A surface that mixes exposed aromatic and aliphatic side chains with many glutamates poses a double problem: a binder must cover the nonpolar groups without leaving the neighbouring charges stripped of water and unpaired. The site considered here, on a PD-(D/E)XK endonuclease-like domain-containing protein, was of this kind, formed largely by helices with adjoining strand and loop residues. The binder was a nanobody (VHH). All structures and changes in binding described here were computed, and only experiments could confirm them.

Target sequence: MIETRYNYTELKRRSVEGQRLYTCPDGNAVPSVTTILDKTKPEEKKQALMKWRRSVGEQKAQQIVTEAANRGTRMHKYLEDHINGETLKESVTNPYAQQSLDMAKIVIKEGLKHVDEFWGTEVALYFPEIYAGTTDCVGIHQGEGAILDFKQSNKPKKREWIEDYFLQLAAYAEAHNEVHGTDIRKGVVLMCTKDYQYQEFISEGAEFEMWRTLWWQRVEEYYKKYR

Starting nanobody: EVQLVESGGGLVQPGGSLRLSCAASGFTFNVVFMSWVRQAPGKGLEWVATIGRSGRKKYYVDSVKGRFTISRDNAKKSLYLQMNSLRAEDTAVYYCARNDYGSDNPDNIGSIEHRGQGTLVTVSS

Residues were numbered sequentially along each chain, without an antibody numbering scheme. In the starting model, T28 of the binder's CDR1 rested on target Y223, and V31 lay against target I130, W216, V219 and E220. In CDR2, R53 paired with target E174, while S54 and R56 hydrogen-bonded to target E178. In CDR3, R98 and D104 formed salt bridges with target E220 and R212, respectively. Each candidate was made from, and compared with, the best design so far, termed the baseline.

## Candidate 1: S54T

The CDR2 mutation S54T was predicted to improve binding. Threonine kept the serine's hydrogen bond to target E178 and also packed against target F127, P128 and E178. Its extra methyl group probably supplied nonpolar contact at no cost to the polar interaction. This candidate became the baseline.

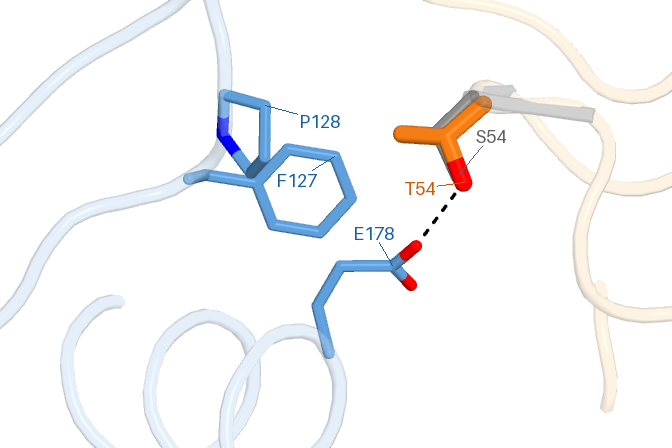
Binder mutation S54T, with the old side chain in gray, the new one in orange and target F127, P128 and E178 in blue. Dashes in these pictures mark polar contacts in a single prediction; the text counts only contacts that most of the models share.

## Candidate 2: Y101F

With Y101F in CDR3, predicted affinity fell. Neither ring made a persistent contact with the target, so the contacts did not explain the cost of removing the hydroxyl. The baseline was unchanged.

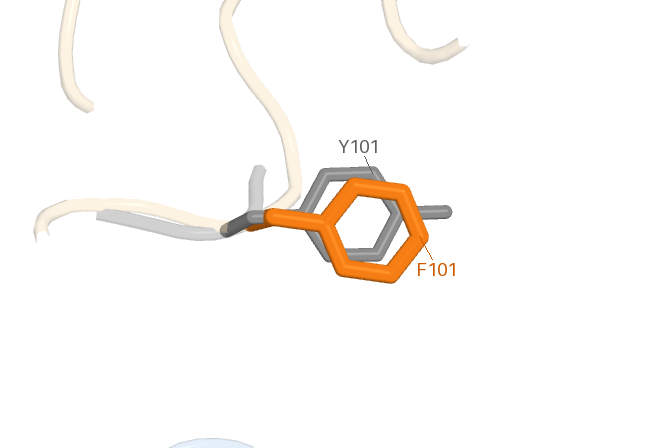
Binder mutation Y101F, with no target residue near enough to be drawn.

## Candidate 3: V31Y and R98N

Combining V31Y in CDR1 with R98N in CDR3 was expected to reduce affinity greatly, and the complex could not be modelled reliably. Tyrosine may have been too large for the valine's place among target I130, W216, V219 and E220, while neutral asparagine could not reproduce the arginine's salt bridge to target E220. Either could have been responsible, and both were discarded.

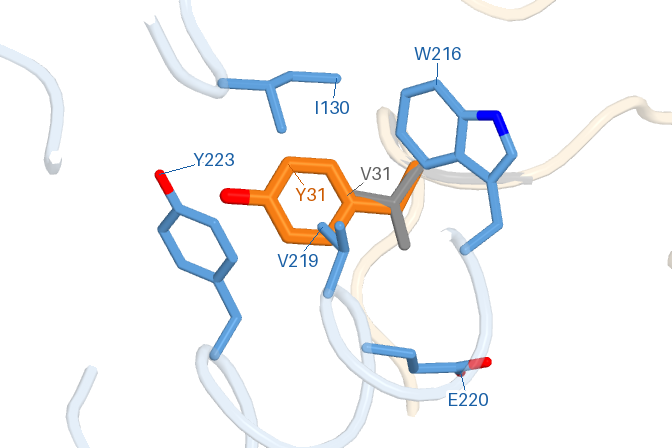
V31Y laid onto the earlier design's pose, beside target I130, W216, V219, E220 and Y223.

## Candidate 4: G102S

The CDR3 mutation G102S left predicted affinity essentially unchanged. Neither glycine nor serine engaged the target steadily, consistent with a position that tolerated a small side chain but gained nothing from it. Glycine was retained.

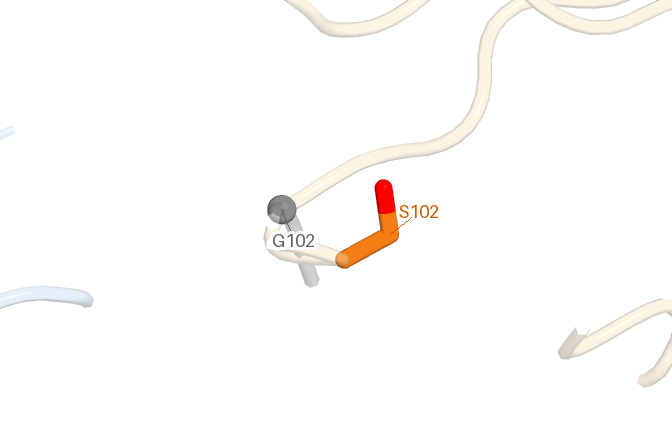
Binder mutation G102S, with no target residue within drawing distance.

## Candidate 5: F27I and R53I

The candidate carrying F27I in CDR1 and R53I in CDR2 was predicted to bind far worse and was set aside. It gave no trustworthy binding geometry. Binder F27 had only grazed target E220, whereas R53 had lain against target F127 and W216 while pairing with E174. Arginine suits a site where aromatic rings adjoin a carboxylate, and isoleucine lacks its reach and charge. That loss was a plausible cause, although F27I might also have altered the shape of CDR1.

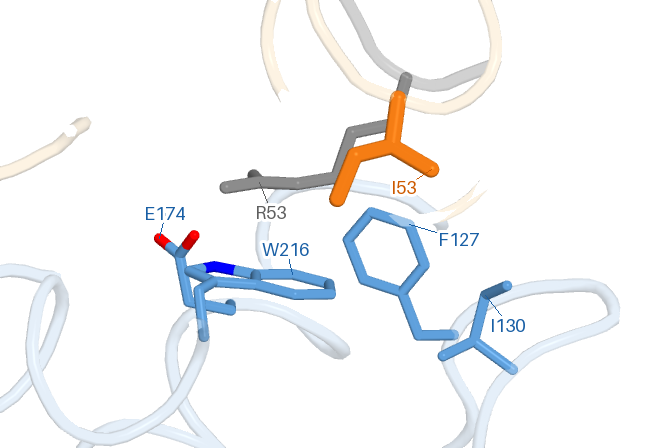
R53I with target F127, I130, E174 and W216.

## Candidate 6: S103W

The predicted effect of S103W in CDR3 was strongly negative. Serine had made only marginal contact with target R212, and the tryptophan variant could not be placed with confidence. The rigid, bulky indole may have crowded the interface or distorted the loop. Serine stayed.

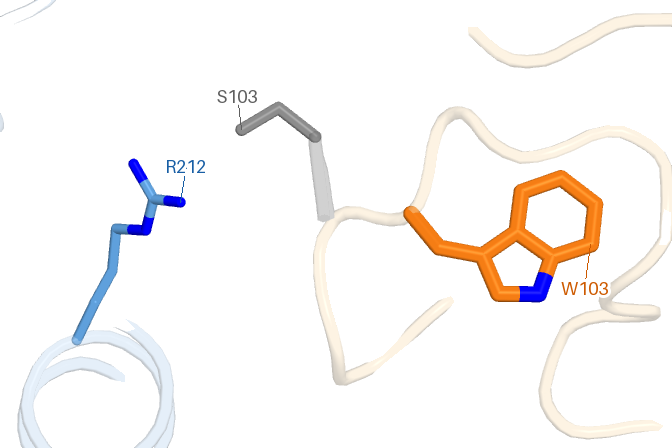
S103W superimposed on the earlier design's pose, near target R212.

## Candidate 7: N30K and Y101F

Predicted affinity rose when N30K in CDR1 was combined with Y101F in CDR3. Asparagine had only brushed target E129 and I130, whereas lysine hydrogen-bonded to the E129 backbone and lay against target I130 and Y223. Binder F101 still had no steady partner. Because Y101F alone had been unfavorable on the same baseline, the gain pointed to lysine, whose long chain can cover nonpolar surface while delivering an amine to a backbone carbonyl. Both mutations were carried forward.

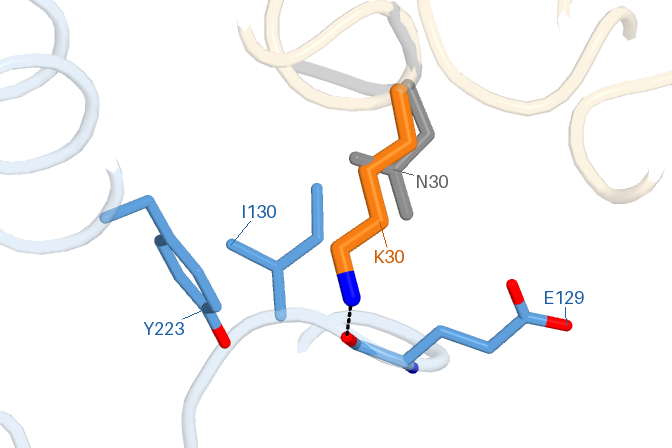
N30K with target E129, I130 and Y223.

## Candidate 8: T28E and V32I

Together, the CDR1 mutations T28E and V32I were expected to hurt binding. Glutamate preserved the threonine's contact with target Y223, reached K224 and formed a salt bridge with target R227, while isoleucine, like valine, scarcely met target E220. These contacts did not account for the decline, although the cost of desolvating a new charge may have contributed. Neither mutation was kept.

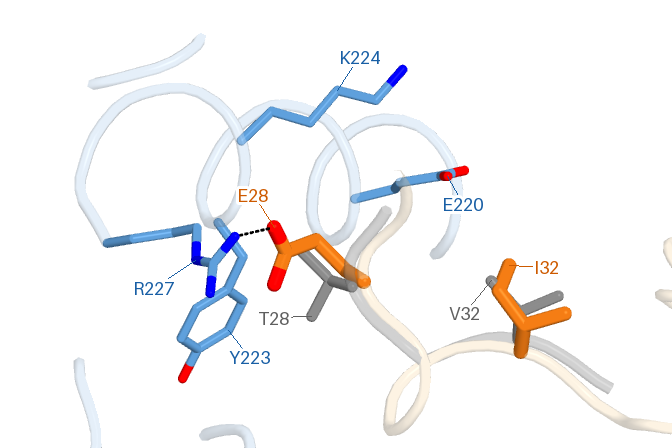
T28E and V32I with target E220, Y223, K224 and R227.

## Candidate 9: R56Q and S103R

Pairing R56Q in CDR2 with S103R in CDR3 lowered predicted affinity, and the baseline stood. Binder R56 had formed a salt bridge with target E178 in the baseline, but glutamine hardly reached that residue. The new R103 paired with target E174 and D183 and lay against N177, yet also approached the positive charges of target R185 and R212. Repulsion there, the lost pairing at position 56, or both may have outweighed the gains.

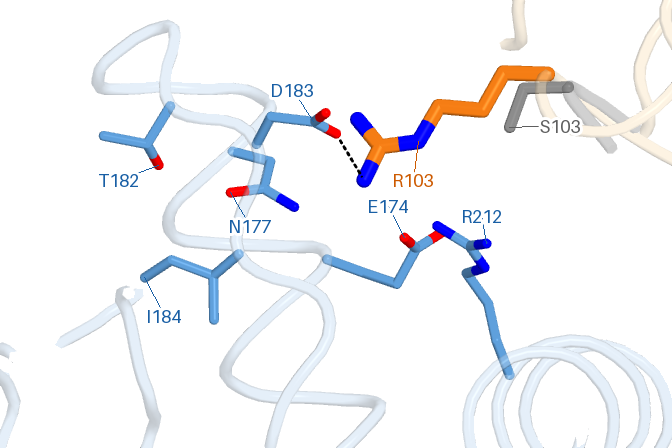
S103R with target E174, N177, T182, D183, I184 and R212.

## Candidate 10: T28I, V32Y and F33E

The CDR1 combination T28I, V32Y and F33E was expected to enhance affinity and became the baseline. Isoleucine extended the contact at position 28 from target Y223 to E220 and K224. Tyrosine packed against and hydrogen-bonded to target E220, which valine had barely reached, while position 33 remained without a steady partner.

The interface also shifted elsewhere. Binder F101 settled onto target T213, W216 and Q217, binder V31 lost contact with target V219, and binder R98 lost its salt bridge to E220. Broader coverage of this helix probably compensated for the losses, but no single mutation could be credited.

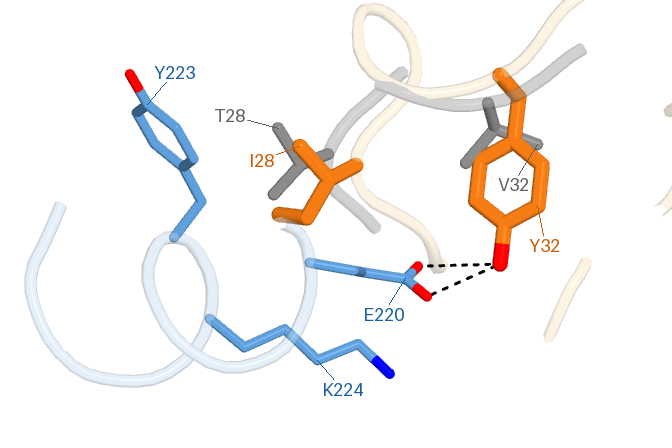
T28I and V32Y with target E220, Y223 and K224.

## Candidate 11: Y32H and T54N

Predicted affinity fell sharply with Y32H in CDR1 and T54N in CDR2, and no dependable model of the complex emerged. Binder Y32 and T54 had each combined packing with a hydrogen bond, to target E220 and E178 respectively. Their replacements can also donate hydrogen bonds, so the fault may have lain in reach or shape at either position. Both mutations were dropped.

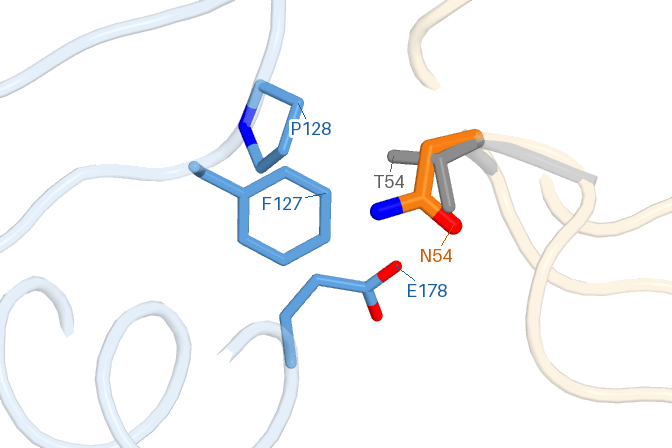
T54N laid onto the earlier design's pose, beside target F127, P128 and E178.

## Candidate 12: K30R

The CDR1 mutation K30R was predicted to make binding much worse and was not adopted. Lysine had bonded to the backbone of target E129 and rested on Y223, whereas with arginine the binder's placement became uncertain. Since the charge was conserved, the broader, planar guanidinium group probably fitted poorly where the compact amine had sat.

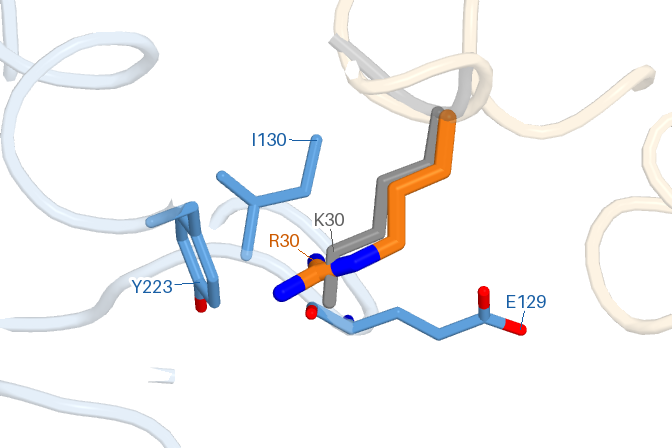
K30R overlaid on the earlier design's pose, with target E129, I130 and Y223.

## Candidate 13: K30R and D104R

Combining K30R with D104R in CDR3 also had a large negative predicted effect, again without a reliable complex. Besides replacing the lysine that bonded to target E129, it put a positive charge where aspartate, though close to target E209, had paired with target R185 and R212. Repulsion was plausible, but K30R alone had been so damaging that the cost of D104R could not be established. The baseline was retained.

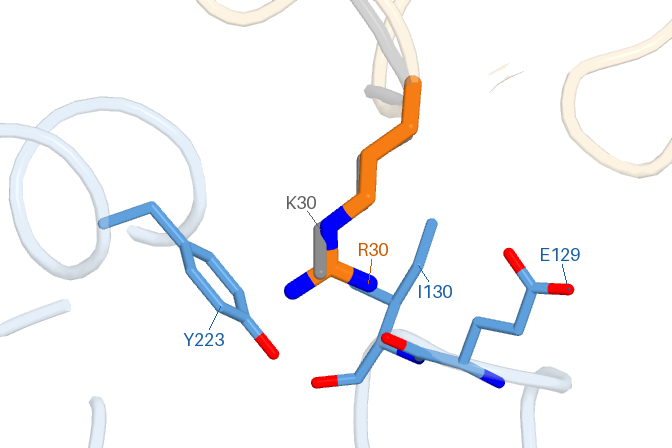
K30R from this candidate, placed on the earlier design's pose with target E129, I130 and Y223.

## Candidate 14: V31L

With V31L in CDR1, the nanobody was predicted to bind better. Leucine kept the contacts with target I130 and E220 and exchanged W216 for V219, suggesting that a somewhat longer aliphatic chain fitted this patch more closely. The gain came although binder I28 lost contact with target E220 and binder D104 lost its salt bridge to target R185. Leucine entered the baseline.

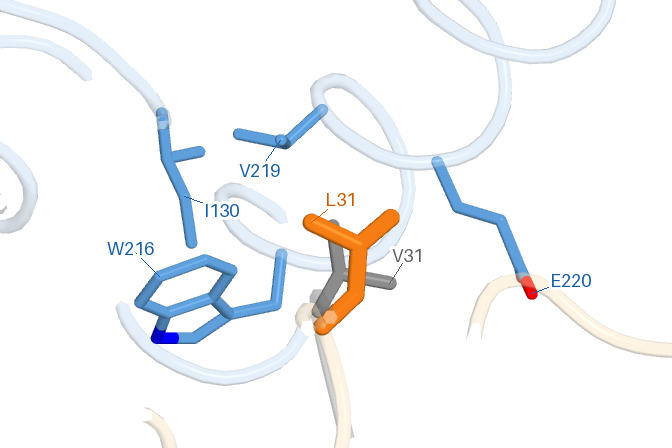
V31L with target I130, W216, V219 and E220.

## Candidate 15: T54F

The CDR2 mutation T54F was expected to reduce affinity. Phenylalanine touched only target P128, giving up the threonine's packing on F127 and E178 and its hydrogen bond to E178. A larger nonpolar surface apparently could not replace a well-placed hydroxyl, and threonine remained.

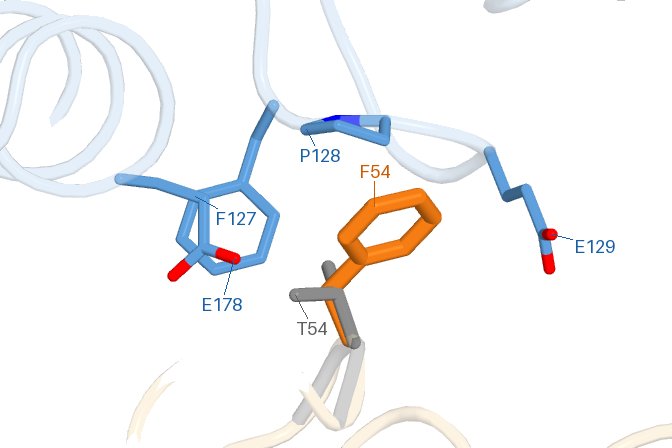
T54F with target F127, P128, E129 and E178.

## Candidate 16: N105G and E113D

The predicted effect of N105G with E113D, both in CDR3, was positive, and both were kept. Neither position contacted the target steadily before or after, but binder D104 regained its salt bridge to target R185 and packed against R212. An indirect adjustment of the loop seemed likely, perhaps through glycine's backbone freedom, although the mutations were not tested separately.

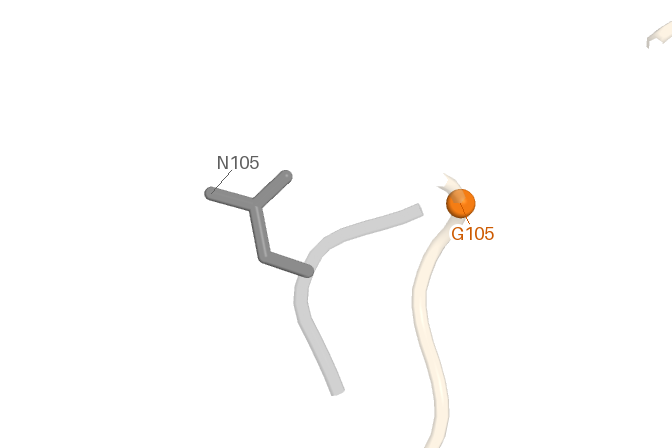
N105G, with the old binder laid onto the new pose and no target residue close enough to be drawn.

## The resulting design

Candidate 16 was the best design overall. It carried T28I, N30K, V31L, V32Y, F33E, S54T, Y101F, N105G and E113D, and was predicted to bind far better than the starting nanobody, with a confidently modelled interface.

Final nanobody: EVQLVESGGGLVQPGGSLRLSCAASGFIFKLYEMSWVRQAPGKGLEWVATIGRTGRKKYYVDSVKGRFTISRDNAKKSLYLQMNSLRAEDTAVYYCARNDFGSDGPDNIGSIDHRGQGTLVTVSS

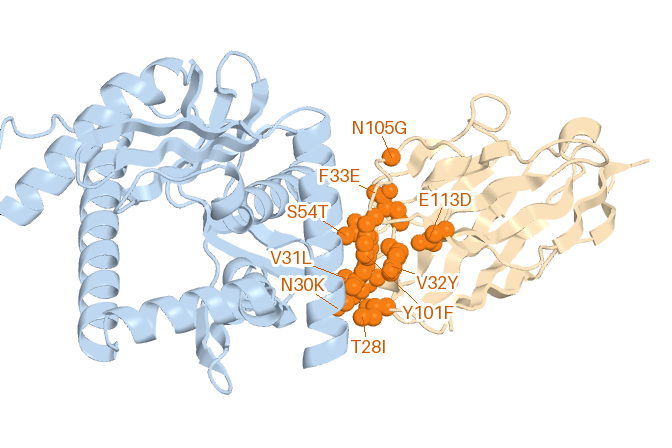
The whole final complex, with the target in pale blue, the binder in pale orange and side chains that differ from the start as orange spheres.

In CDR1, the predictions favored aliphatic side chains at position 28, against target Y223 and K224, and at position 31, against target I130, V219 and E220. Beside these, they favored residues that both packed and hydrogen-bonded: lysine at 30 for the target E129 backbone and tyrosine at 32 for target E220. The support for I28 and Y32 came only from a combined change. In CDR2, the preferred arrangement kept arginine at 53 against target F127, W216 and E174, with threonine at 54 and arginine at 56 engaging target E178. In CDR3, it placed an aromatic ring at 101 on the helix around target W216, and aspartate at 104 with target R185 and R212.

The predictions disfavored arginine at binder position 30, phenylalanine at 54 and tryptophan at 103, as well as combinations that put tyrosine at 31 or removed the arginine at 53 or 56. New salt bridges did not by themselves ensure a predicted gain, and the models more often rewarded side chains that added packing while keeping or supplying a hydrogen bond.